Our target was the twitching motility protein PilT from Candidatus Thermoplasmatota.

Target sequence: MSRMINHTSPIVGGLVKVVLDTNALLAPFSRGIWLEDELQRVLGGVEIYVPSSVLEELRRLSGGMPEARAALLLASRYRTVEVSGRGDEGVLEAASRLGAVLVTNDARLRAEARRRGIRVAFLRTMSRLEVEG

Starting minibinder sequence: MSEADAKLKRLFRLFADRADALYAEYARSAKTEEERKRYWRFFMRALFKVAEHIDIDELAEMSDEELERFGDEMFELFRRLLREFRRREEEEEQ

Co-folded model of the target and the binder:
């Protein structure tokens, strides 16, 4: 939600859809990034989606990683998109189907997203996002 | 297995809805951007502390009644943690 809304008129226009990869959901706990605020800053109003493959990965990690359990709680605040692909392919599938910006810092995933014409939001620094594409 | 997944998803969603509402109250009370950032850090810290009590395998074996009670307990812990973090911060500022 934009914190720069300074009148009561409704916001006109669609919200930008974003898809989070696994590490994007872990980043608030490992890096302290305020992900929602950063997404608002770089993209405006957003609808945040988590692919089912990412939820499955977080569940597998959760036995040995409390950050993964926290990421599952955080993810429960967002929309889920069911995908058939696993790992990176599931994330790319979700982003392509939704016409969404992909949030990832994984260099291989960024490069593949770029090849497919998928916009990427990535951490330029420890706590600041930047959009490419 | 998919029925268990659906129950856990519903439980986490109900927790998240209540947690979001509580955070919104805190965010509305913030007078500065720095205060708003502090409340977000309390939110994330509390969320992490609640997560330390989660064992996905145990939750998957709980009955519907047990899951509901656990979810209520998780939210009450979260609520208490946020209140305590804010209280300690206010005392340190005096």
């Amino acid at each position: 939600m934009s914190r720069m809304i300074n009148h009561t008129s409704p916001i006109v226009g669609g919200l930008v859809k974003v898809v989070l990869d696994t590490n994007a959901l872990l980043a608030p706990f490992s890096r302290g990034i305020w992900l929602e605020d950063e997404l608002q800053r770089v993209l405006g109003g957003v609808e945040i989606y988590v692919p089912s493959s990412v939820l499955e990965e977080l569940r597998r990690l959760s036995g040995g990683m409390p950050e993964a359990r926290a990421a599952l709680l955080l993810a429960s605040r967002y929309r889920t998109v069911e995908v058939s692909g696993r790992g990176d392919e599931g994330v790319l599938e979700a982003a392509s189907r939704l016409g969404a910006v992909l949030v990832t810092n994984d260099a291989r995933l960024r490069a593949e997203a770029r090849r497919r014409g998928i916009r990427v939001a990535f951490l330029r620094t420890m706590s600041r996002l930047e959009v490419e594409g | 297995m998919s029925e268990a997944d659906a129950k856990l998803k519903r439980l986490f969603r109900l927790f998240a809805d209540r947690a979001d509402a509580l955070y919104a109250e805190y965010a509305r009370s913030a007078k500065t951007e720095e205060e708003r950032k502090r409340y977000w850090r309390f939110f994330m810290r509390a969320l992490f502390k609640v997560a330390e009590h989660i064992d996905i395998d145990e939750l998957a074996e709980m009955s519907d009644e047990e899951l509901e009670r656990f979810g209520d307990e998780m939210f009450e812990l979260f609520r208490r943690l946020l209140r305590e973090f804010r209280r300690r911060e206010e005392e340190e500022e005096q």

Every structure and binding outcome here came from computational prediction, and none was measured in an experiment.

We began with lysine in place of the binder's Ala51, which lay against target Arg69 and Ala70 and shared a backbone hydrogen bond with Arg69. This mutation was predicted to destabilize the complex severely. No reliable binding arrangement emerged, perhaps because a long side chain could not fit where a methyl group had been.

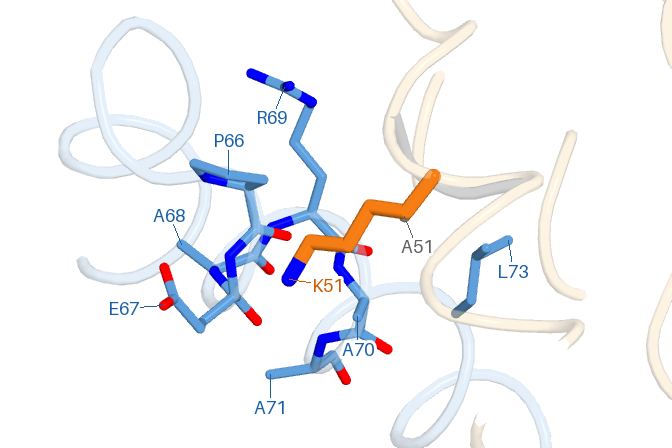
Binder Ala51 (gray) and its lysine replacement (orange), overlaid on the earlier pose near target Arg69 and Ala70 (blue). Each close-up shows one of several predicted models, with close polar atoms joined by dashes; only those that persist from model to model count as bonds in the text.

Next came phenylalanine in place of binder Tyr23, which only grazed target Trp34. The change was predicted to be harmless. The new ring rested on Trp34, and binder Phe12 picked up target Ser76, but these contacts apparently added little, so the starting design remained the running best.

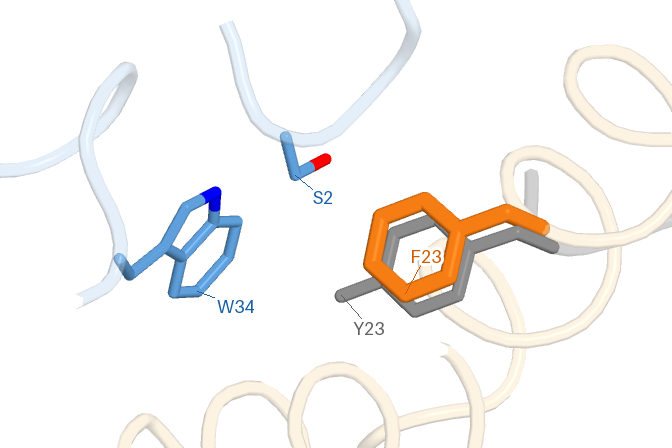
Phenylalanine in place of binder Tyr23, with target Trp34.

Back at binder Ala51, against target Arg69 and Ala70, we tried valine. The prediction was that it would be very harmful. Again the binder found no dependable placement. Valine is uncharged and only modestly larger than alanine, which suggested that the problem was space.

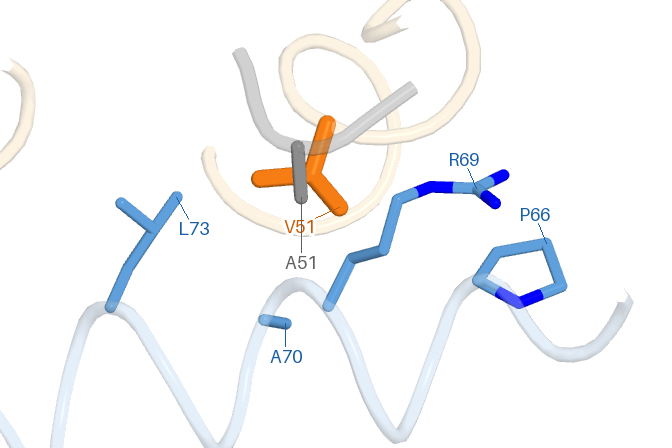
Valine in place of binder Ala51, near target Arg69 and Ala70.

Then we put lysine in place of binder Arg36, which leaned on target Trp34. Predicted stability hardly moved, and the mutation was not kept. Lysine barely reached the tryptophan, so that contact was probably dispensable.

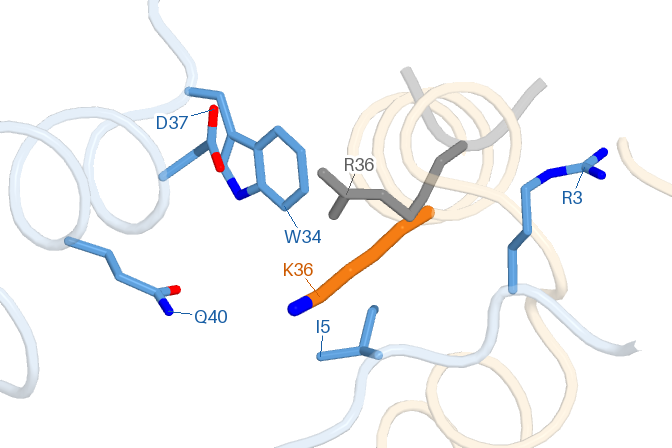
Lysine in place of binder Arg36, near target Trp34 and Asp37.

Now consider asparagine in place of binder Asp20, which packed against target Arg77 and formed a salt bridge with it. This mutation was predicted to stabilize the complex, and the mutant became the running best. Asparagine kept the packing and traded the salt bridge for a hydrogen bond.

Elsewhere, binder Lys37 and Trp40 gained backbone hydrogen bonds with target Trp34 and Ile33, respectively, and binder Ile56 met target Arg69. Binder Asp5 lost its salt bridge to target Arg59, and binder Arg36 left Trp34. A neutral amide may have let the whole binder settle more favorably.

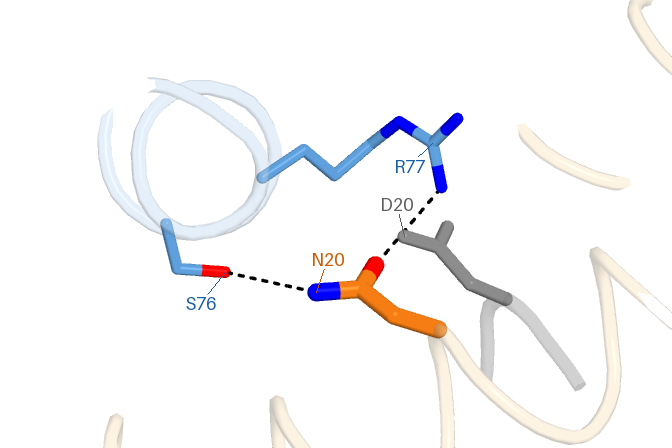
Asparagine in place of binder Asp20, with target Ser76 and Arg77.

On that background we tried methionine in place of binder Ala51, the neighbor of target Arg69 and Ala70. It was predicted to be strongly destabilizing, and it yielded no trustworthy structure of the complex. Charged, branched and flexible replacements had now fared alike, suggesting that the binder's second helix lay too close to the target here for anything bigger.

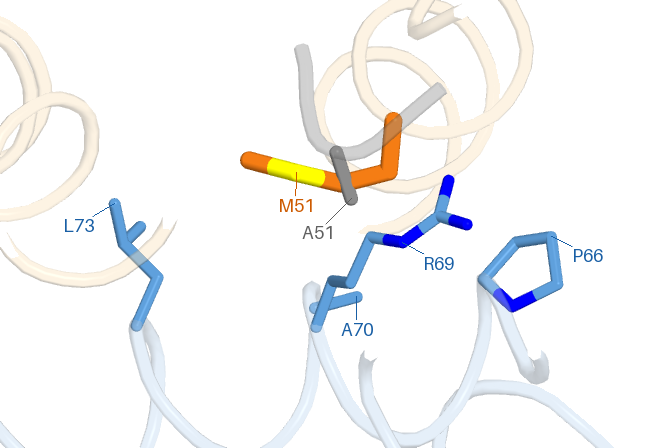
Methionine in place of binder Ala51, near target Arg69 and Ala70.

The next mutant had phenylalanine in place of binder Met44, which nestled against target Pro28, Phe29 and Leu74. It was predicted to destabilize the complex greatly and was dropped. The ring kept those partners and added target Trp34, while the new hydrogen bonds of binder Lys37 and Trp40 disappeared. A rigid ring may have fitted this hydrophobic patch less well than a pliable methionine.

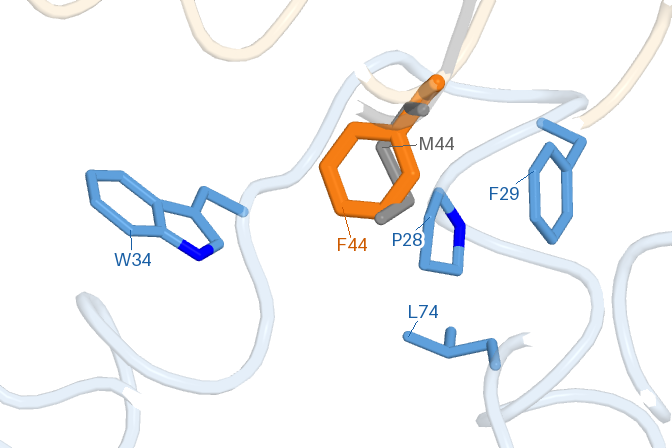
Phenylalanine in place of binder Met44, among target Pro28, Phe29, Trp34 and Leu74.

In the binder's first helix, we put valine in place of Phe12, which covered target Leu72 and Leu73. This was predicted to be helpful, and the mutant, still carrying Asn20, took over as the running best.

Valine touched only Leu72, but binder Leu8 joined it there, binder Val50 reached Leu73, and binder Arg36 returned to target Trp34. Binder Asn20 and Lys37 lost their hydrogen bonds to target Arg77 and Trp34. Removing the bulky ring plausibly let neighboring side chains close around the target's leucines.

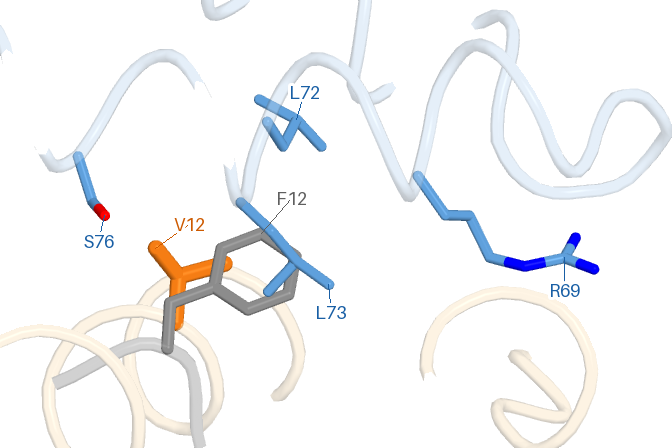
Valine in place of binder Phe12, near target Leu72 and Leu73.

What about lysine in place of binder Glu52, which just brushed target Pro66 and Arg69? The charge reversal was predicted to be harmless, and the running best stood. Lysine stayed equally peripheral, probably too loosely engaged for its charge to matter.

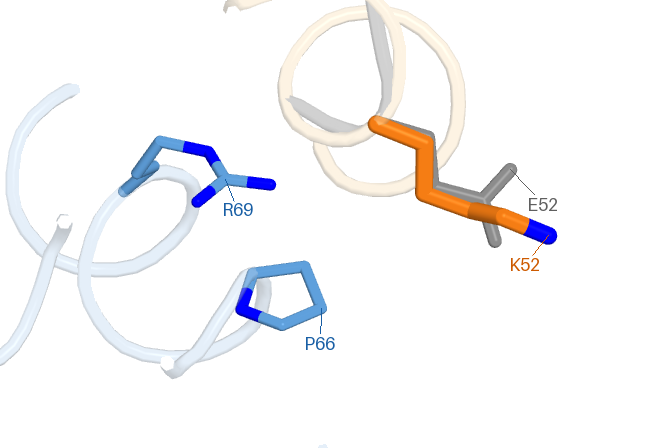
Lysine in place of binder Glu52, with target Pro66 and Arg69.

We then tried glutamate in place of binder Asp17, which had no lasting contact with the target. This was predicted neither to help nor to harm, and was not kept. The longer side chain found no stable partner either.

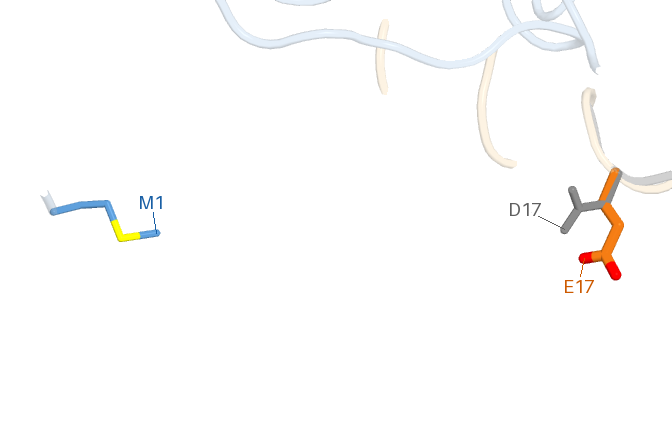
Glutamate in place of binder Asp17, with target Met1.

Another mutant carried glutamine in place of binder Tyr23, which by now rested on target Arg77. The predicted effect was negligible, and we kept tyrosine. Glutamine scarcely touched Arg77, binder Val12 slipped off target Leu72, and binder Trp40 lost its hydrogen bond to target Ile33. Apparently neither the ring nor these contacts were essential.

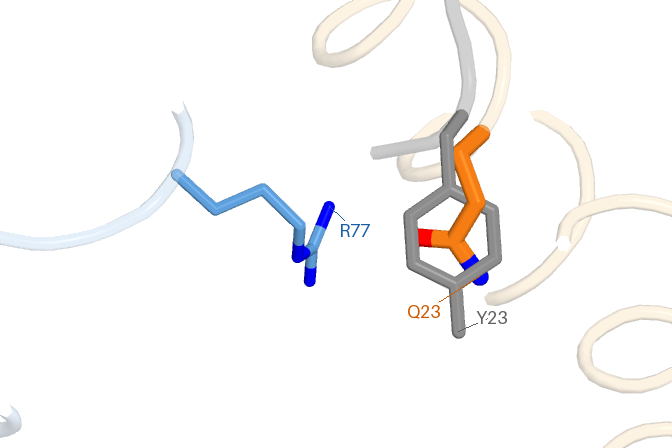
Glutamine in place of binder Tyr23, with target Arg77.

We revisited lysine in place of binder Arg36, which again lay on target Trp34. It was predicted to be harmless here too, and was left behind. This time lysine held the contact, so touching Trp34 from this position seemed to matter little either way.

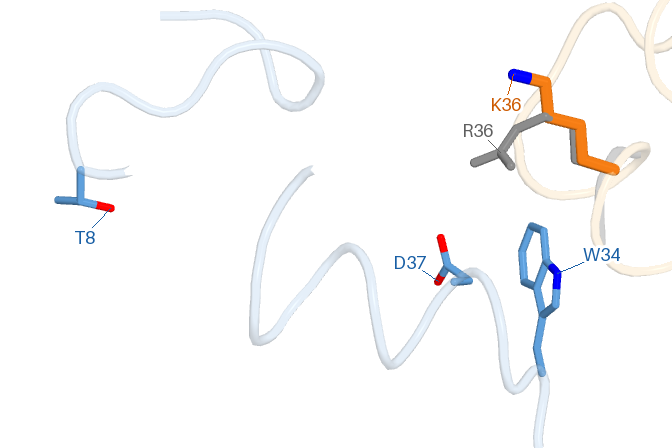
Lysine in place of binder Arg36, beside target Trp34 and Asp37.

Next was lysine in place of binder Val50, which sat against target Leu73. This mutation was predicted to destabilize the complex, and we discarded it. Lysine made no persistent target contact. Binder Met74 moved onto Leu73 and binder Trp40 onto target Leu74 and Arg77, while Trp40 lost its hydrogen bond to target Ile33. Binder Arg36 and Leu47 left target Trp34 and Phe29, respectively. A charged side chain probably suited this greasy spot poorly and disturbed the surrounding packing.

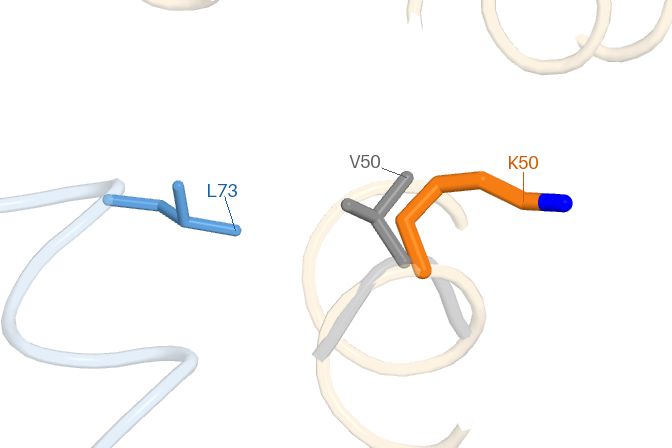
Lysine in place of binder Val50, near target Leu73.

We also tried methionine in place of binder Lys37, which lay along target Trp34. Predicted binding was essentially unchanged, so lysine stayed. Methionine preserved the contact, and binder Trp40 gained target Pro28. Either side chain could presumably offer the tryptophan a nonpolar surface.

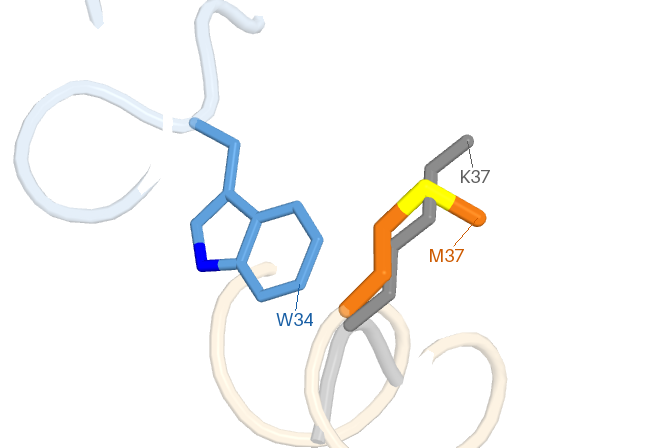
Methionine in place of binder Lys37, with target Trp34.

Then came aspartate in place of binder Glu52, on the fringe of target Pro66 and Arg69. The prediction was again a harmless change, and it was not adopted. Aspartate remained marginal, and binder Val12 lost target Leu72. Neither length nor charge seemed important at this position.

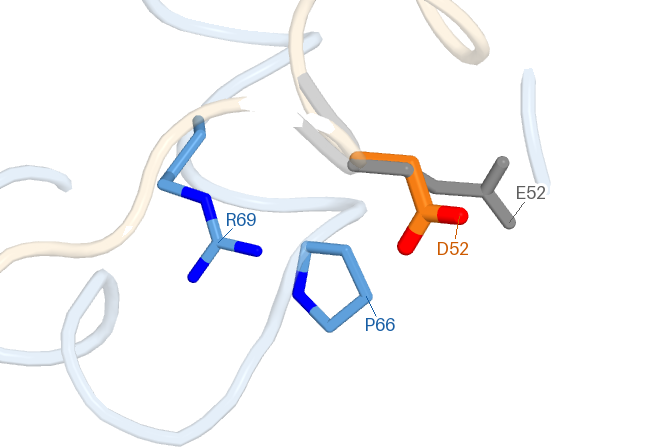
Aspartate in place of binder Glu52, with target Pro66 and Arg69.

We put aspartate in place of binder Arg36, still resting on target Trp34. This was predicted to leave stability about the same, and the running best held. Aspartate also packed on Trp34, although binder Trp40 lost its hydrogen bond to target Ile33. Evidently this position did not need a positive charge.

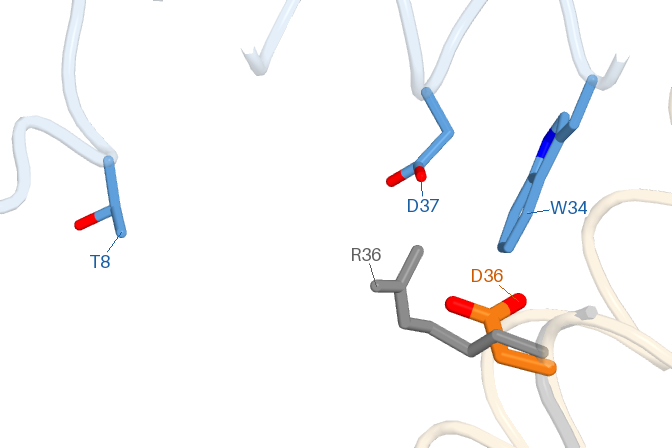
Aspartate in place of binder Arg36, near target Trp34 and Asp37.

The overall best design therefore carried asparagine in place of Asp20 and valine in place of Phe12. Its interface was modelled with confidence, and it was predicted to form a much more stable complex than the starting design.

Final sequence: MSEADAKLKRLVRLFADRANALYAEYARSAKTEEERKRYWRFFMRALFKVAEHIDIDELAEMSDEELERFGDEMFELFRRLLREFRRREEEEEQ

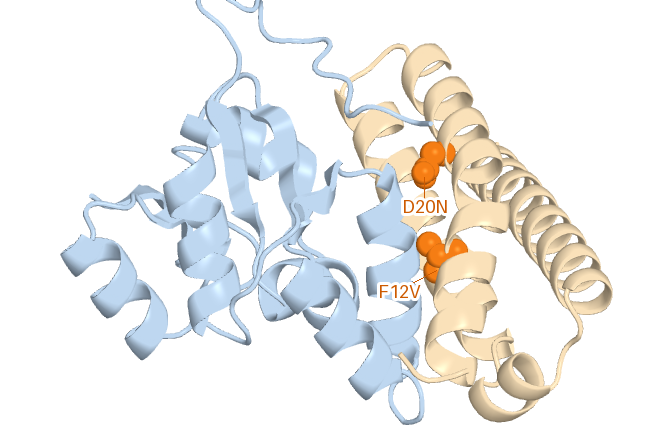
The final complex, with the target pale blue, the binder pale orange and the mutated side chains as orange spheres.

So what did this target want? The predictions favored a closely fitted hydrophobic center on the binder's second helix: alanine at 51 against target Arg69 and Ala70, flexible methionine at 44 against Pro28, Phe29 and Leu74, and nonpolar valine at 50 against Leu73. Binder Trp40, Phe43, Leu47, Phe48 and Ile54 completed that face, though we never varied them.

On the first helix, the predictions favored valine over phenylalanine at 12, beside target Leu72. At 20 they favored neutral asparagine, which in the final model packed on target Arg77 and hydrogen-bonded to Ser76. Binder positions 17, 23, 36, 37 and 52 tolerated the replacements we tried, without predicted gain. The changes to avoid, by these predictions, were enlarging Ala51, putting a rigid ring at 44 and introducing lysine at 50.